The target was a bacterial sulfurtransferase, with this sequence: MSIIVNGKTINLDEEGFLVNLEDWDEDVAEHLAKNEGLEISTEHSLLIHKAREFYLEKQNTPSTREVIHMIADNLGQDPIVDRRSIDKYLYQLFPHGPDKQLAKLAGLPKPLPSDTEA

The starting binder was a nanobody, numbered here sequentially along its chain: QVQLVESGGGLVQAGGTLKLSCAASGSIDLGMANAWYRQAPGKQRELVASIFGVVLIYYADSVKGRFTISKDNAENTLYLRMNSLKPEDTAVYYCKAYIVENYNIYPYWGQGTQVTVSS

Predicted structure:
């Protein structure tokens, strides 16, 4: 299937992921977010950027666990920062699954399945 | 440069109520993690309350049930409502925020507001 962004046709797979990862830009991300029922906040933009940096470095889409690590590392050893709070916050930002929704909005390949199926 | 500005401090009698506010210069988003700390004379700065997102809230045992942290996303303002104040609550109160700049997260502290609770 496809969407049109700034007069350009952008091809998506059956699940709504970009077919060509080079088609991604911030306007494409906004369009994909609306299709997911989301509005991109400052925090969504941060995580999208961090996910794209991760992909450029590691050649892999970050898992939810890796996203939690990225946030925790940025917040240091402050007592208000714990991984369970970050995990819950990620589900507030991405109600249908942080790994899939973040990857989709960041124009990255579909993440590998979690080790834990439940 | 981003500056956090606290307000609402002052002198109050024991049992009284104060409401502290904190906002960033330029009305900048306070980010995902915000907190109130306090420092009494001769003591180390201590965490009073924190909020992660909108609903993930922590209180120090010494203030639980008396203080309420909240955040107004429309005004980008962090609050601390302090009820049933005690002389031991006397301190300089600081807000802390983790603010997004250039796709990074940076910690910022306010300059503090004095709260004095008389017996």
């Amino acid at each position: 299937m496809s969407i049109i962004v700034n007069g350009k046709t952008i091809n998506l797979d059956e699940e709504g992921f970009l077919v060509n990862l080079e088609d991604w830009d911030e306007d494409v991300a906004e369009h994909l977010a609306k299709n997911e029922g989301l509005e991109i906040s400052t925090e969504h933009s941060l995580l999208i950027h961090k996910a794209r940096e991760f992909y450029l470095e590691k050649q892999n889409t970050p898992s939810t666990r890796e996203v939690i690590h990225m946030i925790a590392d940025n917040l240091g050893q402050d007592p208000i920062v714990d991984r369970r709070s970050i995990d819950k916050y990620l589900y507030q930002l991405f109600p249908h699954g942080p790994d899939k929704q973040l990857a989709k909005l960041a124009g990255l390949p579909k993440p590998l399945p979690s080790d834990t199926e439940a | 440069q981003v500056q956090l500005v606290e307000s609402g401090g002052g002198l109050v009698q024991a049992g009284g109520t104060l409401k502290l506010s904190c906002a960033a210069s330029g009305s900048i988003d306070l980010g995902m993690a915000n907190a109130w700390y306090r420092q009494a004379p001769g003591k180390q700065r201590e965490l009073v309350a924190s909020i992660f997102g909108v609903v993930l809230i922590y209180y120090a045992d010494s203030v639980k049930g008396r203080f309420t942290i909240s955040k107004d996303n429309a005004e980008n303002t962090l609050y601390l409502r302090m009820n049933s104040l005690k002389p031991e609550d006397t301190a300089v109160y600081y807000c802390k925020a983790y603010i997004v700049e250039n796709y990074n997260i940076y910690p910022y502290w306010g300059q503090g507001t004095q709260v004095t609770v008389s017996s």

Nothing was tested at the bench, so all structures and effects on binding are computed predictions.

## Mutant 1

D29R, N34D and I105L together left predicted affinity about the same. In the binder's CDR1, Asp29 had sat near the like-charged target Glu43, but arginine formed no steady contact in its place. Position 34 lost its marginal touch on target Ile80, as the binder's Ala35 lost its packing there. In CDR3, Leu105 kept target Leu46 and Asn74, giving up Leu75 while adding a backbone hydrogen bond to Asn74. Gains and losses may have cancelled, and the starting design remained the current lead.

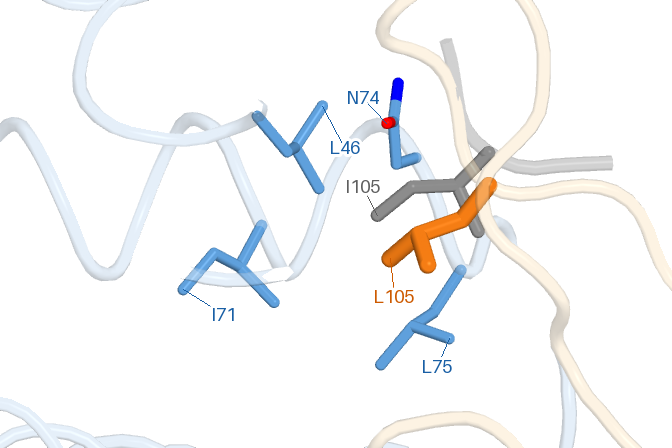
I105L beside target Leu46, Ile71, Asn74 and Leu75, with the old side chain gray, the new one orange and target residues blue. Throughout, dashed lines are the polar contacts of just the one model drawn; the text counts only contacts that most of the models share.

## Mutant 2

Combining D29R, M32V and A33F in CDR1 was predicted to weaken binding greatly, and no reliable bound structure emerged. The binder's Met32 had rested against target Glu43 and Tyr89, while Ala33 only grazed Ile80. Since D29R had been tolerated in mutant 1, suspicion fell on the shorter valine or the bulkier phenylalanine.

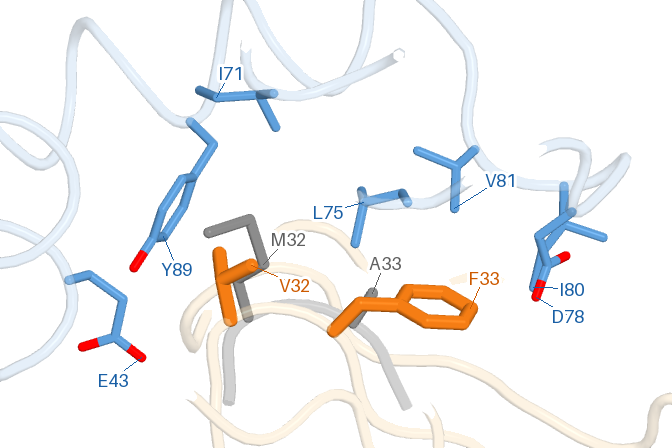
M32V and A33F with target residues including Glu43, Leu75, Ile80 and Tyr89.

## Mutant 3

With V54T and V100I, predicted affinity increased. In CDR3, Ile100 kept valine's contacts with target Thr42 and Leu46 and also reached Glu43, suggesting that this helical surface had room for an extra carbon. In CDR2, Thr54 only brushed target Gln92, as valine had. Neither substitution was tested alone, and both were carried into the new lead.

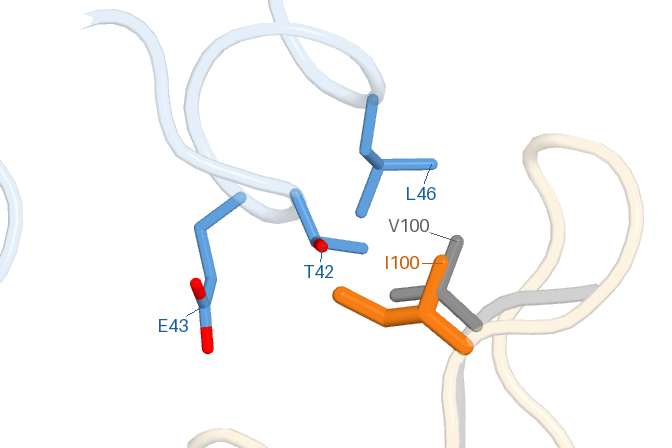
V100I against target Thr42, Glu43 and Leu46.

## Mutant 4

F52L alone produced a better predicted binder. In CDR2, Phe52 had lain against target Ser85, Ile86 and Tyr89, and leucine retained Ile86 and Tyr89. The binder's framework Leu47 also gained contact with target Pro79. A smaller hydrophobic side chain may have let the surfaces settle together more comfortably. This became the current lead.

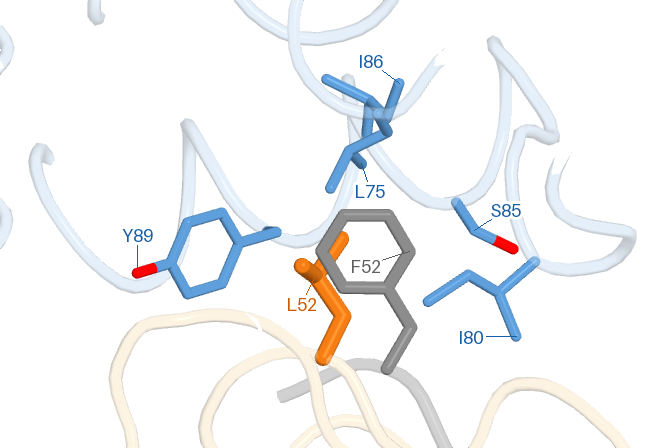
F52L among target Leu75, Ile80, Ser85, Ile86 and Tyr89.

## Mutant 5

The single substitution G53S sharply lowered predicted affinity. Gly53 in CDR2 had scarcely met target Tyr89, whereas serine pressed against it. The binder's Met32 gained a backbone hydrogen bond to target Glu43 and Ile105 reached Ile71, while Tyr103 lost Leu46. These contacts did not explain so large a drop. Glycine permits tight spacing and backbone angles that other residues disfavor, and the loop may have needed either. Gly53 was retained.

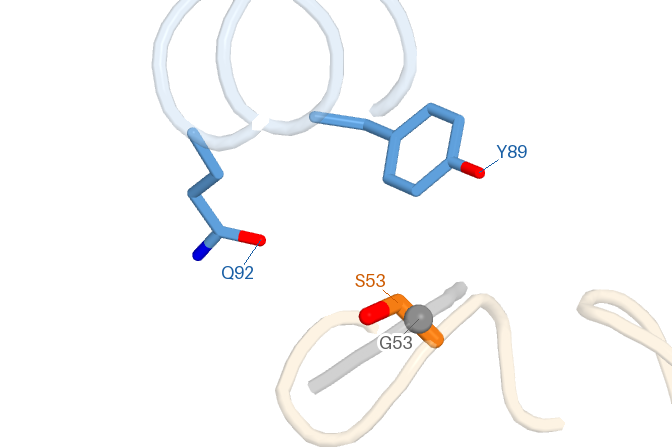
G53S near target Tyr89 and Gln92.

## Mutant 6

G31H, G53K and I100E made a far poorer predicted binder, with no dependable pose. Both binder glycines had been at the edge of contact, Gly31 with target Glu43 and Gly53 with Tyr89. Replacing Gly53 might have sufficed, given mutant 5. Glutamate at position 100 also put a negative charge where isoleucine had met target Thr42, Leu46 and the acidic Glu43, a probable mismatch.

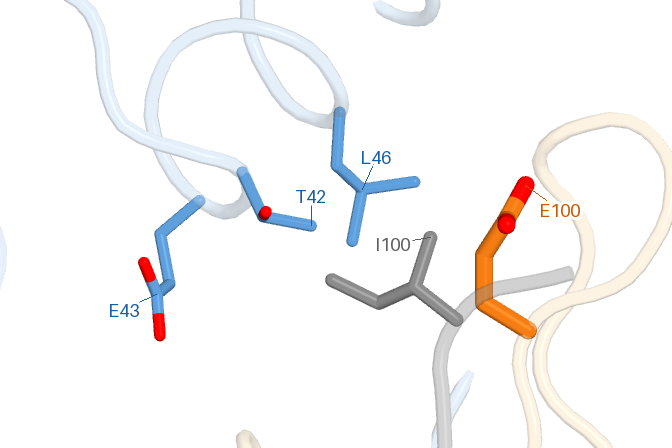
I100E beside target Thr42, Glu43 and Leu46.

## Mutant 7

L56V, Y98F and I105V were jointly predicted to strengthen binding. In CDR2, Leu56 had no steady partner in the current lead, but valine settled against target Lys88 and Tyr89. In CDR3, Phe98 gave up tyrosine's hydrogen bond to target Asp78 while keeping its ring against Leu75, Asp78 and Ile80. Val105 held target Asn74 and released Leu46.

Elsewhere, the binder's Met32 gained target Leu46 and Leu75, Thr54 gained a backbone hydrogen bond to Gln92, and Asp29 no longer lay close to Glu43. Trimming several side chains may have allowed a snugger overall fit. All three substitutions entered the current lead.

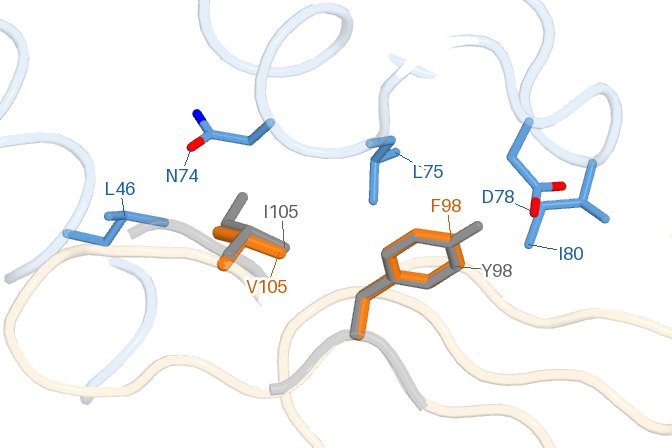
Y98F and I105V with target Leu46, Asn74, Leu75, Asp78 and Ile80.

## Mutant 8

Predicted affinity hardly moved with V55N, I57T and F98Y. Restoring tyrosine at binder position 98 restored the hydrogen bond to target Asp78. In CDR2, Asn55 had less contact with target Gln92 than valine, and position 57 had no steady partner either way. Unless opposing effects cancelled, the ring at position 98 mattered more than its hydroxyl. The current lead stood.

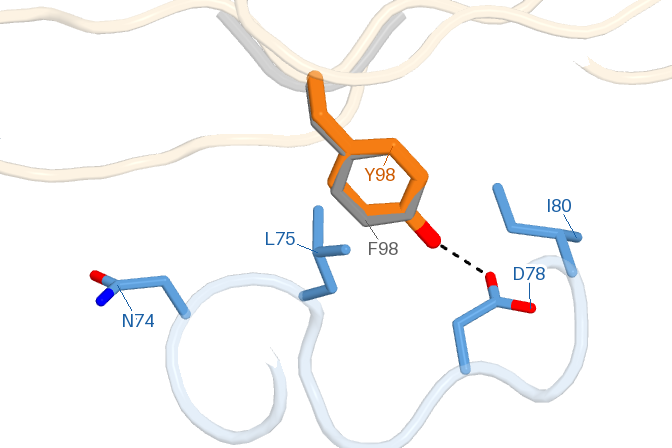
F98Y near target Asn74, Leu75, Asp78 and Ile80.

## Mutant 9

For G53Y, T54S and K96R, predicted affinity was much lower, and the complex could not be modelled with confidence. The binder's Gly53 had lain just within reach of target Glu43, Tyr89 and Gln92, probably leaving little space for a ring. Thr54 had hydrogen-bonded to target Gln92, and Lys96 in CDR3 had formed a salt bridge with Asp78. Serine and arginine preserve those chemistries, making G53Y the likeliest cause, though it was not isolated.

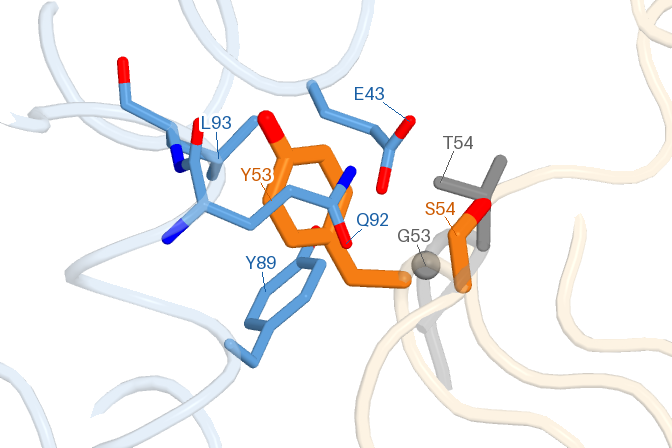
G53Y and T54S laid onto the earlier design's pose, near target Glu43, Tyr89, Gln92 and Leu93.

## Mutant 10

L30N, N34V and Y58N raised predicted affinity. None of the original binder residues had a steady target contact. Asn30 in CDR1 now lay against target Thr42 and hydrogen-bonded to it, while Asn58 in CDR2 hydrogen-bonded to Ser85. Val34 still had no partner. The binder's Leu52 also gained target Ser85, and Met32 lost Glu43. Short amides pair well with exposed hydroxyls, which plausibly explained the gain, and all three substitutions were carried forward.

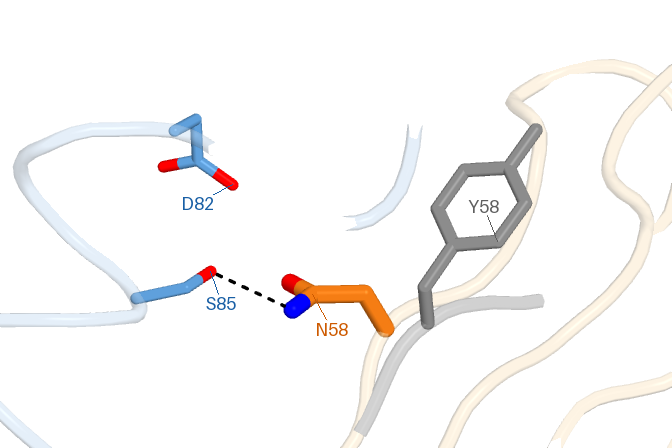
Y58N beside target Asp82 and Ser85.

## Mutant 11

V55N with N102D gave a comparable predicted binder. Asn55 kept valine's backbone hydrogen bond to target Gln92 but not its packing, and the binder's Thr54 lost a hydrogen bond to the same residue. Position 102 in CDR3 engaged nothing steadily before or after. The contact with Gln92 appeared to tolerate some loosening, and the current lead was kept.

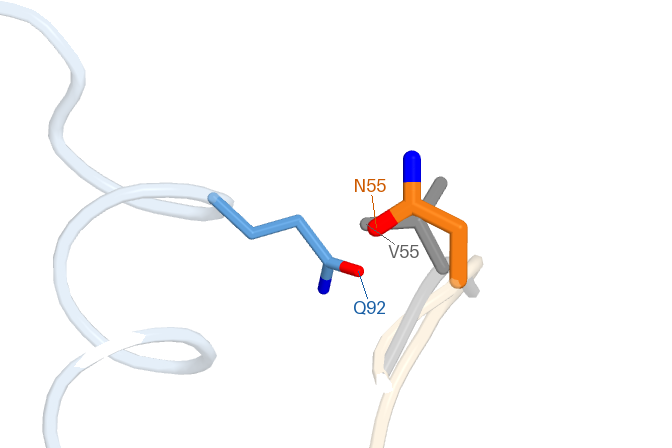
V55N next to target Gln92.

## Mutant 12

Predicted affinity fell steeply with V55P and Y103K, and the binder adopted a different pose. Val55 had engaged target Gln92, whereas proline met Tyr89. In CDR3, Tyr103 had rested on target Ser45 and His49 with a backbone hydrogen bond to Lys50. Lysine instead contacted Glu26, formed a salt bridge with Asp27 and made a backbone hydrogen bond to His49. Losing the aromatic ring, or imposing proline's rigid backbone on CDR2, could have unseated the binder. The new salt bridge did not compensate.

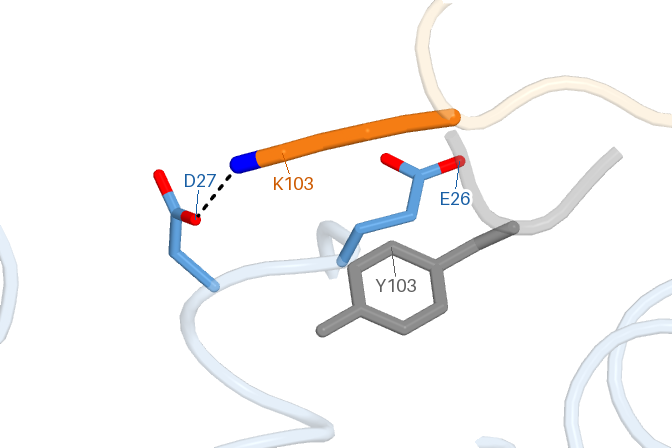
Y103K near target Glu26 and Asp27, with the old binder laid onto the new pose.

## Mutant 13

V55N paired with I99V had no appreciable effect on predicted binding. Asn55 again kept the backbone hydrogen bond to target Gln92 without valine's packing, and the binder's Thr54 again lost a hydrogen bond there. Position 99 in CDR3 had no steady contact with either side chain, consistent with a minor role in recognition. Neither substitution was adopted.

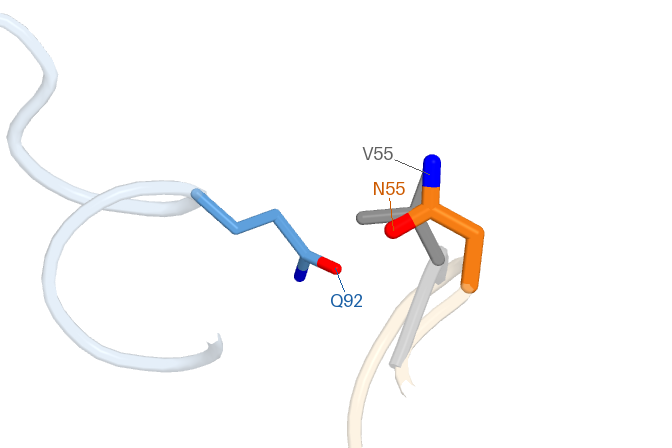
V55N alongside target Gln92.

## Mutant 14

M32N, S50M and K96N were predicted to weaken binding severely. The binder's Met32 had spanned target Leu46, Ile71, Leu75 and Tyr89, but the shorter, polar asparagine only skimmed Glu43 and Tyr89. In CDR2, Met50 met target Leu75 rather than serine's partner, Ile80. Asn96 lost the salt bridge to target Asp78, and the binder's framework Tyr37 lost its hydrogen bond there too.

The binder's Leu52 and Val55 found new contacts, while Leu47 lost target Pro79 and Leu52 lost Ser85. Vacating a hydrophobic patch and releasing Asp78 were both plausible costs, which this mutant could not separate.

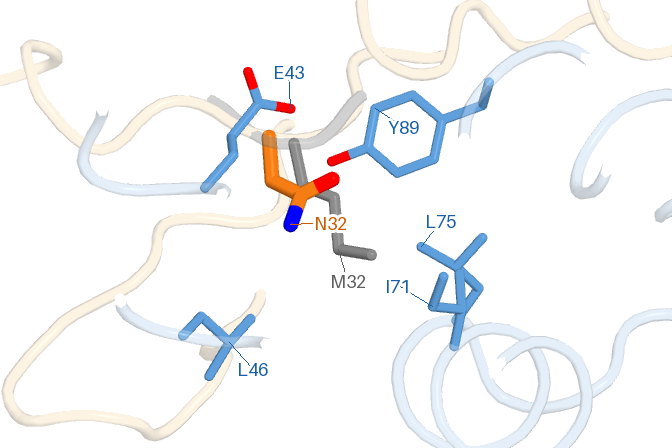
M32N among target Glu43, Leu46, Ile71, Leu75 and Tyr89.

## Mutant 15

On its own, N102D left predicted affinity essentially unchanged. Neither asparagine nor aspartate at this CDR3 position made steady contact with the target, so the added charge presumably had little to attract or repel. The current lead stayed as it was.

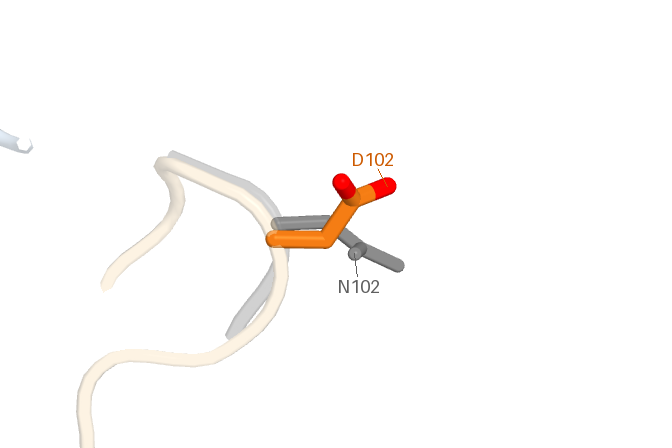
N102D, with no target residue close enough to be drawn.

## Mutant 16

The mutant carrying N30L, A35M and V105Y was a much poorer predicted binder. Leu30 forfeited asparagine's contact and hydrogen bond with target Thr42, while Met35 in CDR1 touched Ile80 as alanine had. Tyr105 extended beyond target Asn74 to Leu46 and Leu75 and added a backbone hydrogen bond to Asn74.

The binder's Met32 gained target Glu43 but lost Ile71, and Asn104 gained a hydrogen bond to Lys50. In CDR2, Val55 lost its backbone hydrogen bond to target Gln92 and Val56 lost Tyr89. The larger side chains may have improved local contact while disturbing the fit elsewhere.

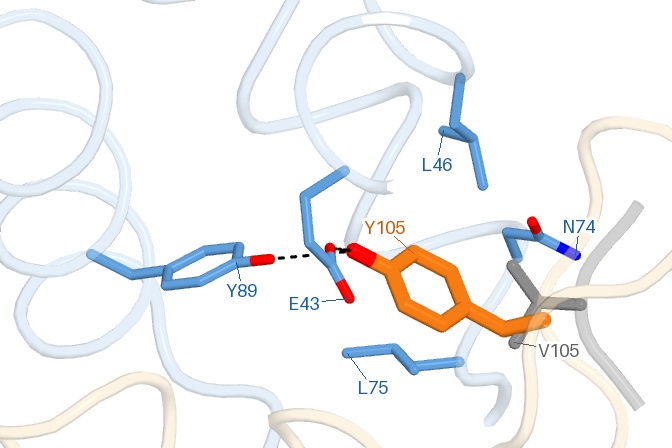
V105Y with target Glu43, Leu46, Asn74, Leu75 and Tyr89.

## Mutant 17

V56I, K96F and I100R caused a large decrease in predicted affinity and left no trustworthy pose. The binder's Val56 had fitted against target Ser85, Lys88 and Tyr89, and isoleucine was a modest enlargement. Phenylalanine, however, could not reproduce Lys96's salt bridge to target Asp78, and arginine replaced the compact Ile100 beside target Thr42, Glu43 and Leu46. Those two substitutions seemed the more probable causes.

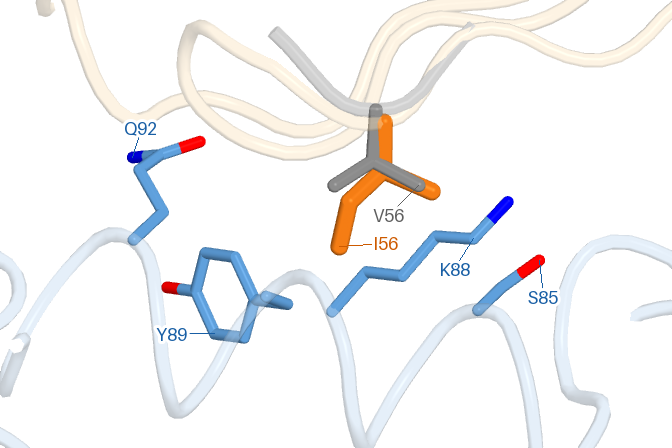
V56I laid onto the earlier design's pose, near target Ser85, Lys88, Tyr89 and Gln92.

## What the target favored

Mutant 10 was the best design overall, with a confidently modelled interface and much higher predicted affinity than the start. It carried L30N, N34V, F52L, V54T, L56V, Y58N, Y98F, V100I and I105V.

Its sequence was: QVQLVESGGGLVQAGGTLKLSCAASGSIDNGMAVAWYRQAPGKQRELVASILGTVVINYADSVKGRFTISKDNAENTLYLRMNSLKPEDTAVYYCKAFIIENYNVYPYWGQGTQVTVSS

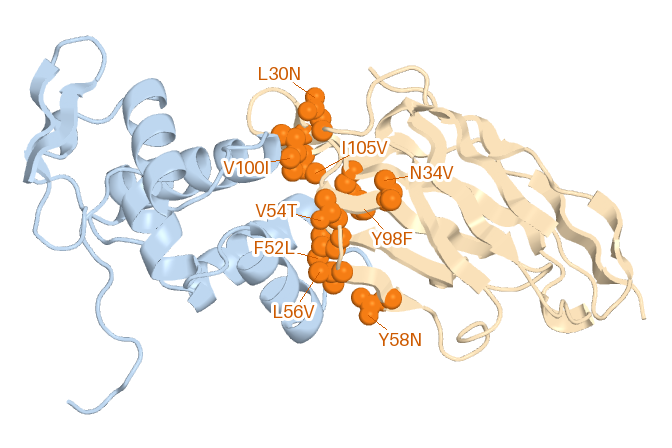
The whole final complex, with the target pale blue, the binder pale orange and side chains that differ from the start as orange spheres.

The predictions favored moderately sized hydrophobic side chains against the target's helices. The binder's Met32 covered target Leu46, Ile71, Leu75 and Tyr89, while Leu52 and Val56 lined the helix from Ser85 to Tyr89. Binder Ile100 suited target Thr42, Glu43 and Leu46, and Val105 sufficed at Asn74. Aromatic rings served at binder position 98, against target Leu75 and Ile80, and at 103, against Ser45 and His49.

The favored designs also gripped the target's loop, with binder Lys96 and Tyr37 bonding to Asp78, and Ala35, Leu47 and Ser50 surrounding Ile80. Small polar residues supplied further hydrogen bonds, from binder Asn30 to target Thr42, Thr54 to Gln92 and Asn58 to Ser85.

The clearest thing to avoid was replacing the binder's Gly53, where even serine alone was predicted to be very costly. On weaker evidence from combined substitutions, the predictions also disfavored shortening Met32, replacing Lys96 or Tyr103, placing either charge at 100 or proline at 55, and adding bulk at 33, 35, 50 or 105.